The starting design was a nanobody (VHH) modeled against maleate isomerase from Pseudomonadota. All structures and binding outcomes described here were computational predictions, and none came from an assay.

Target sequence: MTIHSLHDTTPLLVNREGLSFDIDNGIGTLANLGLLVLRTDQTIEDEFRFALPSSDVALYEARLYSDVEITPANLMKMSDEIPGTVGLLPDVAFDVIGFACTSGSLVIGEDRIAERVHEVLPSVKVTNPVTAVRAAMEALGARRMALLTPYMPEINHSLRASLMARGMDIPVMGSFHEPDDNRVARITPVSIERAILELGSSDECDAVFVSCTSMRVARIVEQVEAKLGKPVTSSNHALAWHMLRLAGYSQPMPGLGQLFTLPGG

Starting nanobody sequence: QVQLVQSGGGLVQAGGSLRLSCAASVRDLIIFAMGWYRQAPGKQRELVADILLEGITAYADSGKGRFTISRDNAKNTVYLQMNRLKPEDTAVYYCHAIWNISHQKSAWGQGTQVTVSS

Residues are numbered sequentially along each chain, without an antibody numbering scheme. The nanobody's CDR2 and several framework residues lay along the target helical stretch from Glu154 to Arg166. CDR1 rested near target Pro72 and Val107, while CDR3 reached toward target Ser103, Tyr151 and Asp181. Each mutant was made from the best design so far, called the current lead.

The first mutant changed Asn100 to Asp in CDR3, where the asparagine had rested against target Ile70. With this mutation, binding was predicted to be comparable. The aspartate only grazed target Val68, and binder His103 gained a hydrogen bond to target Thr40. The Ile70 contact seemed to matter little, and the starting design remained the lead.

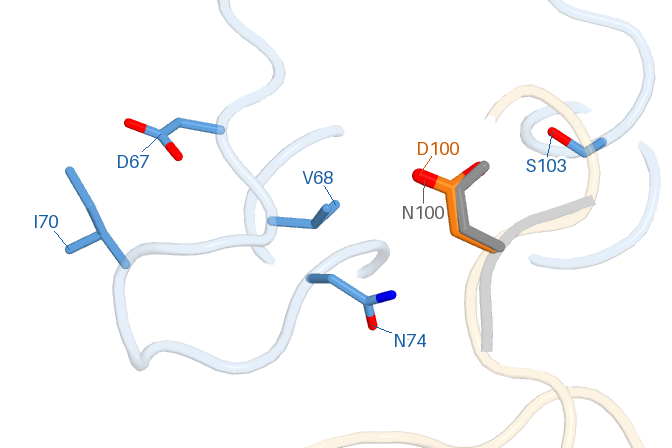
Asn100 to Asp near target Val68 and Ile70, with the old side chain in gray, the new one in orange and target residues in blue. These views use one predicted model apiece and draw its polar contacts as dashes; the discussion ignores those that don't recur across predictions.

In CDR1, Phe32, which contacted target Leu106, Val107, Ser158 and Ser162, was changed to Tyr. Grafting this onto the current lead left its predicted grip about the same. The tyrosine kept Val107 and hydrogen-bonded to Ser162, perhaps offsetting the packing it gave up. It was not adopted.

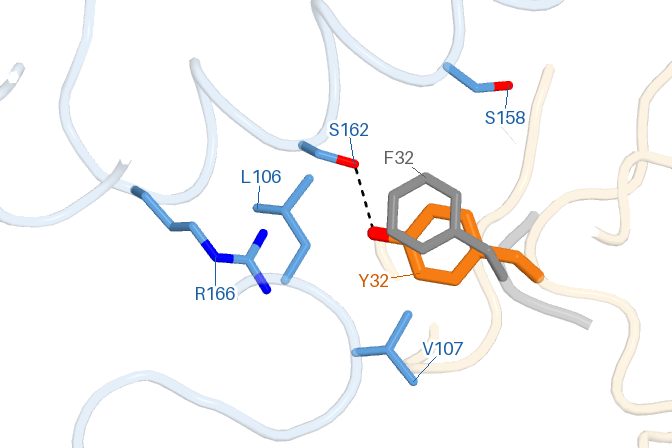
Phe32 to Tyr, with target Leu106, Val107, Ser158 and Ser162.

Ile30 to Asp replaced a CDR1 side chain lying against target Pro72 and Leu75. Modeling suggested that the binder gained affinity, and this mutant became the current lead. The aspartate formed a salt bridge with target Lys77, which plausibly repaid the lost hydrophobic contact. Binder Phe32 also reached target Leu159, while framework Tyr37 and Leu47 left target His157.

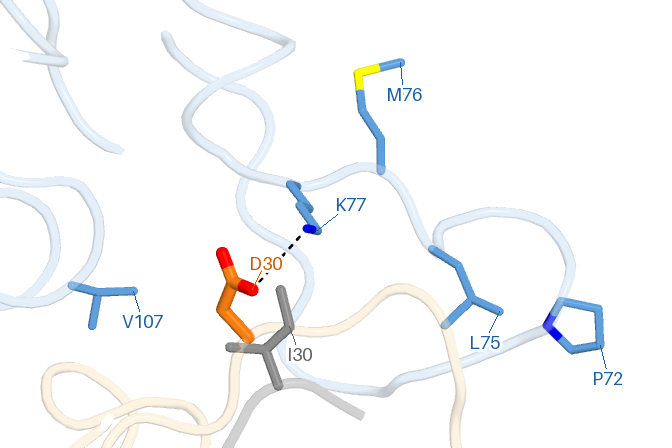
Ile30 to Asp, with target Pro72, Leu75 and Lys77.

The neighboring Leu29, which touched target Ile70, was changed to Met. This variant underperformed the current lead in predicted binding and was dropped. The methionine lay against target Pro72 instead, an exchange of nonpolar contacts that did not clearly explain the loss.

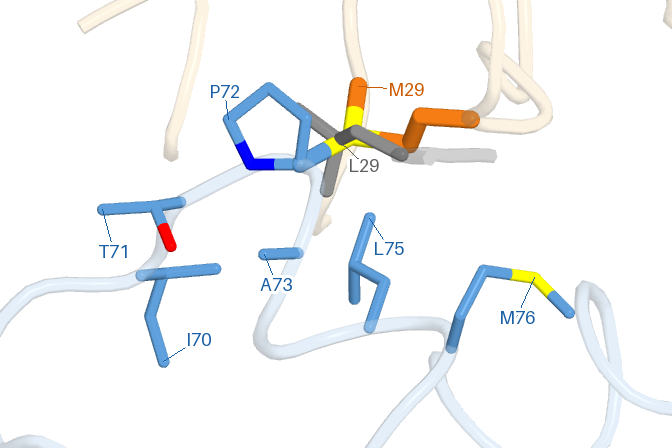
Leu29 to Met, with target Ile70 and Pro72.

Leu52 to Pro altered a CDR2 residue seated on target Ser158, Ala161 and Ser162. Binding was expected to be far poorer, and the mutant was discarded. No reliable pose emerged. Proline lacks leucine's reach and restricts the backbone, so it may have spoiled the fit against the helix.

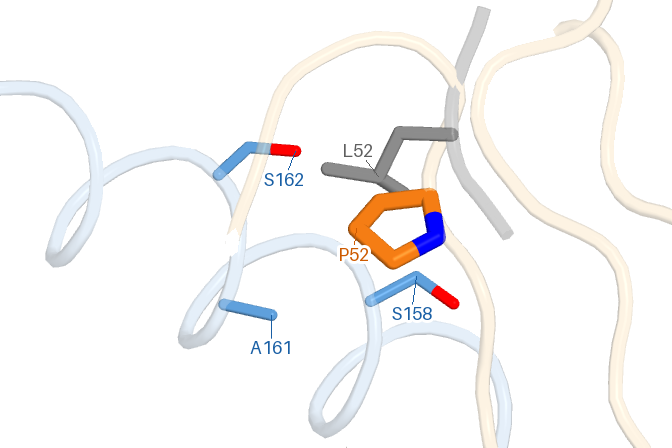
Leu52 to Pro, with target Ser158, Ala161 and Ser162.

One mutant combined Phe32 to Gln with Glu54 to Gln. The phenylalanine had contacted target Val107, Ser158, Leu159 and Ser162, and the CDR2 glutamate had formed a salt bridge with target Arg166. Together the mutations loosened the modeled grip, and neither was kept. Gln32 retained only Val107, while Gln54 hydrogen-bonded to the backbone of target Leu106 and Val107. Losing the ring, the charge pair or both could have been responsible.

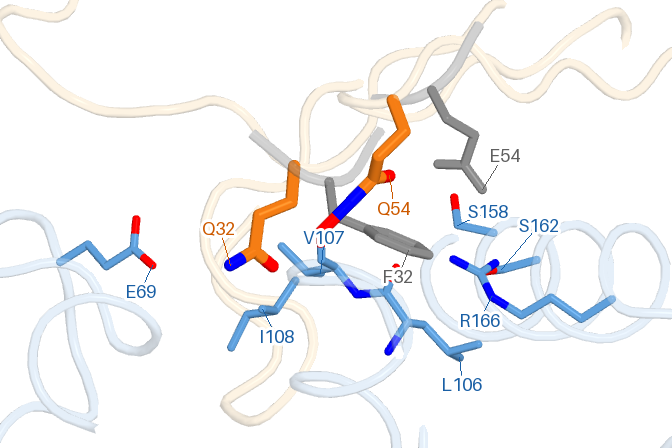
Phe32 to Gln and Glu54 to Gln, with target Leu106, Val107, Ser162 and Arg166.

In CDR3, Ser102 to Glu was paired with Gln104 to Asn. The serine had hydrogen-bonded to target Ser103. The glutamine had lain against target Tyr151 and Pro179 and hydrogen-bonded to the backbone of target Met152 and Glu178. Modeling suggested that the binder retained its affinity, and the lead stood. Glu102 still bonded to Ser103 and also touched target Leu38 and Cys101, while Asn104 kept the glutamine's partners and added target Ile155. The preserved polar anchors probably explained the tolerance.

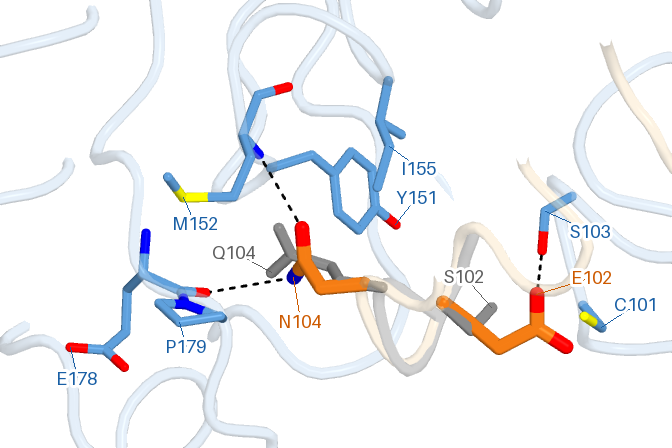
Ser102 to Glu and Gln104 to Asn, with target Ser103, Tyr151, Met152 and Glu178.

Leu53 to Tyr and Ile56 to Ala were introduced together in CDR2, where the leucine had brushed target Val107 and the isoleucine had covered target Ala165. The variant's computed binding fell short of the current lead, and it was set aside. Tyr53 found no stable partner, Ala56 scarcely reached Ala165, and binder Asp30 lost its salt bridge. Thinner packing was a plausible cause, although the two mutations were not separated.

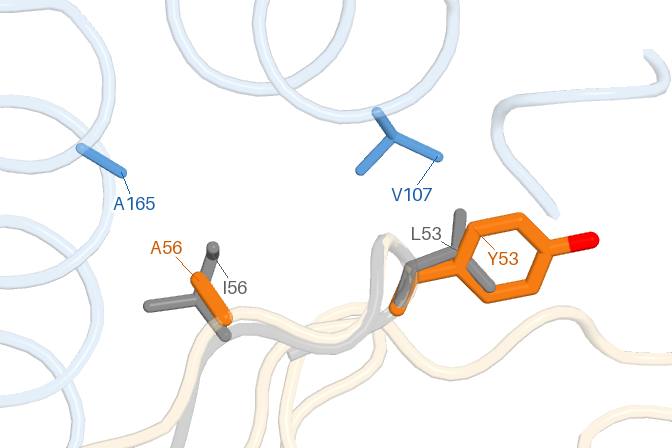
Leu53 to Tyr and Ile56 to Ala, with target Val107 and Ala165.

Gln104 to Tyr replaced the amide that bonded to the target backbone between Tyr151 and Pro179. Binding was predicted to be much poorer, so the glutamine stayed. The model could not place this mutant with confidence. Since asparagine had been accommodated, the site probably suited a compact amide better than a bulky ring.

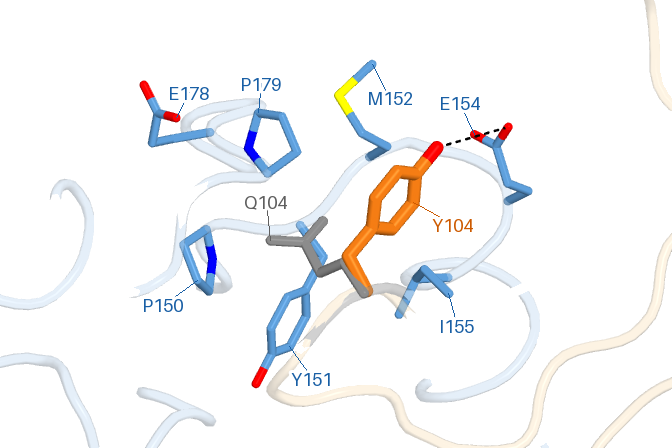
Gln104 to Tyr, with target Tyr151, Met152, Glu178 and Pro179.

Ile98 to Val shortened a CDR3 side chain resting on target Ile155. This weakened the predicted grip and was not carried forward. Valine still touched Ile155, but with one carbon fewer it presumably filled the space less well. Binder Phe32 also lost contact with target Leu159.

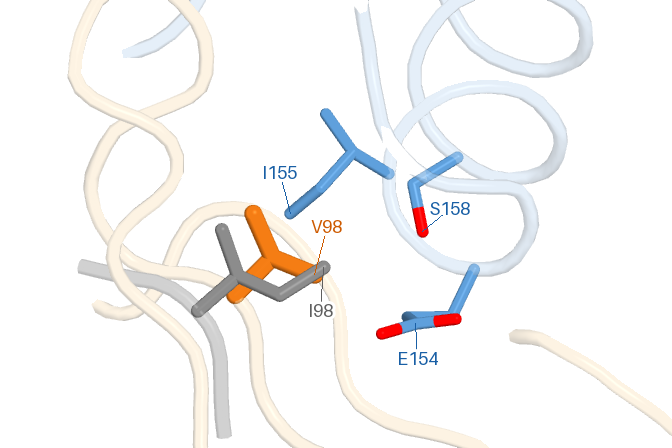
Ile98 to Val, with target Glu154, Ile155 and Ser158.

Ile98 to Trp was combined with Trp99 to Val, replacing residues that contacted target Ile155 and Ile70, respectively. Modeling suggested a large loss of affinity, and both were rejected. No dependable binding arrangement was found. Crowding at binder position 98 or loss of the ring at 99 could each have disturbed CDR3.

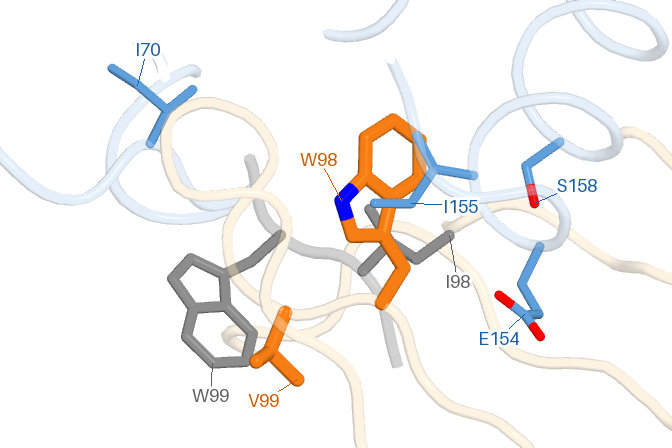
Ile98 to Trp and Trp99 to Val, with target Ile70 and Ile155.

Phe32 to Trp was made alongside Ser106 to Leu. The phenylalanine had bridged target Val107 and the helix around Ser158, whereas the CDR3 serine had no steady partner. This variant outperformed the current lead in predicted binding and replaced it. The pose shifted, with Trp32 against target Val107, Ser158 and Ser162, and the new leucine against target Met152 and Ile155. Binder Gln104 also gained packing against Met152, although Asp30 lost its salt bridge. Added hydrophobic burial was a likely reason, but neither mutation could be credited alone.

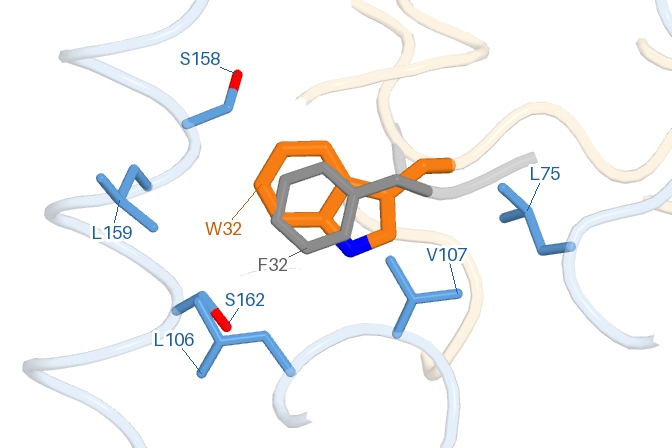
Phe32 to Trp, with target Val107, Ser158, Leu159 and Ser162.

Leu29 to Phe was coupled with Leu52 to Ile. In the current lead, Leu29 touched target Pro72, and Leu52 touched target Ser158 and Ser162. Binding was expected to be much poorer, and the pair was dropped. Without a trustworthy pose, the cause was uncertain: either the larger ring or isoleucine's branch near the backbone might have fitted badly.

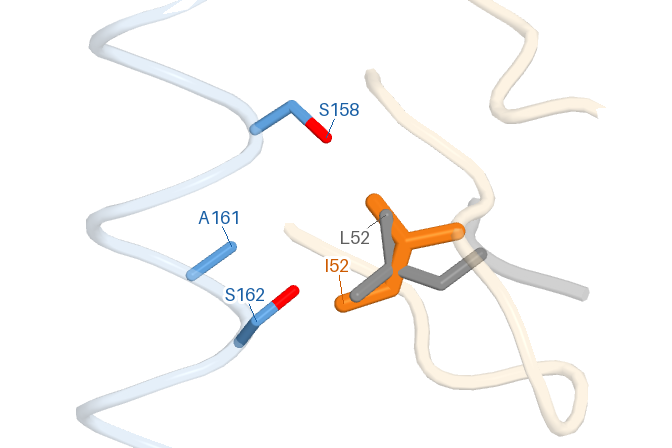
Leu52 to Ile, with target Ser158, Ala161 and Ser162.

Leu29 to Met was also tested in this background, where the leucine lay on target Pro72. It left the computed grip essentially unchanged and was not adopted. Methionine kept the same contact. Earlier it had displaced a contact with target Ile70, so its effect may have depended on the pose.

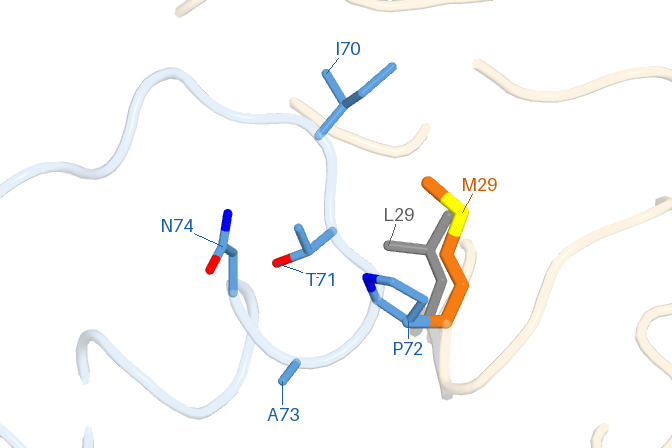
Leu29 to Met, with target Ile70, Thr71 and Pro72.

Ile98 to Arg placed a charge where the isoleucine had met target Ile155. The variant's predicted binding fell far below the current lead, and it was discarded. No convincing complex was obtained. A long, charged side chain was probably ill suited to this nonpolar contact, even with target Glu154 nearby.

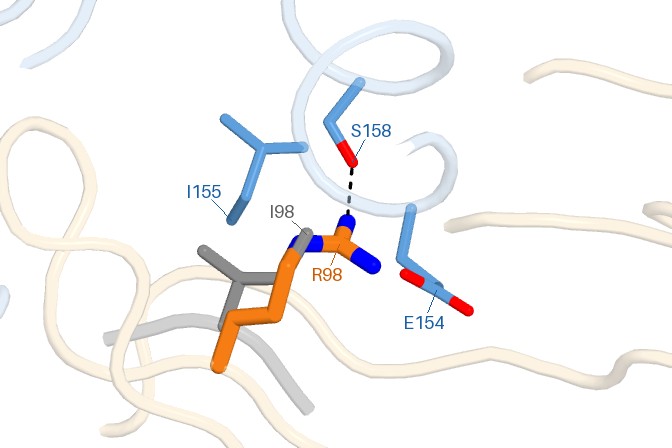
Ile98 to Arg, with target Glu154, Ile155 and Ser158.

The best design overall carried Ile30 to Asp, Phe32 to Trp and Ser106 to Leu. It was predicted to bind far better than the starting design, with moderate confidence in the modeled interface.

Final nanobody sequence: QVQLVQSGGGLVQAGGSLRLSCAASVRDLDIWAMGWYRQAPGKQRELVADILLEGITAYADSGKGRFTISRDNAKNTVYLQMNRLKPEDTAVYYCHAIWNISHQKLAWGQGTQVTVSS

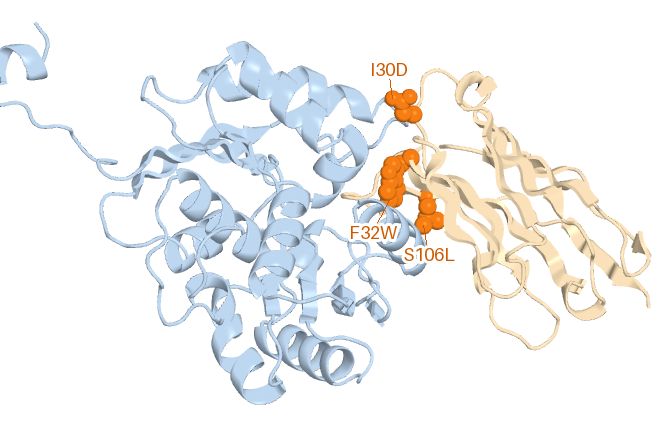
The whole final complex, with the target in pale blue, the binder in pale orange and side chains differing from the start as orange spheres.

Overall, the predictions favored hydrophobic cover of the target surface from Met152 to Ala165. On the binder, this meant isoleucine at 98 against target Ile155, leucine at 52 against the helix, and an aromatic ring at 32 reaching target Val107, best as tryptophan together with leucine at 106. Binder Ile56 and Ile101 extended that cover, though neither was tested alone.

The favored designs also kept polar anchors: an amide at binder position 104 for the backbone of target Met152 and Glu178, a hydrogen-bonding residue at 102 for target Ser103, and Glu54 opposite target Arg166. Binder Asp50 and His103, never varied, bonded to target Ser158 and Asp181. Aspartate was preferred to isoleucine at binder position 30, although in the final pose it touched target Leu75 and no longer paired with Lys77. The predictions disfavored valine or arginine at binder position 98, proline at 52 and tyrosine at 104, as well as the paired mutations that removed both the ring at 32 and the charge at 54.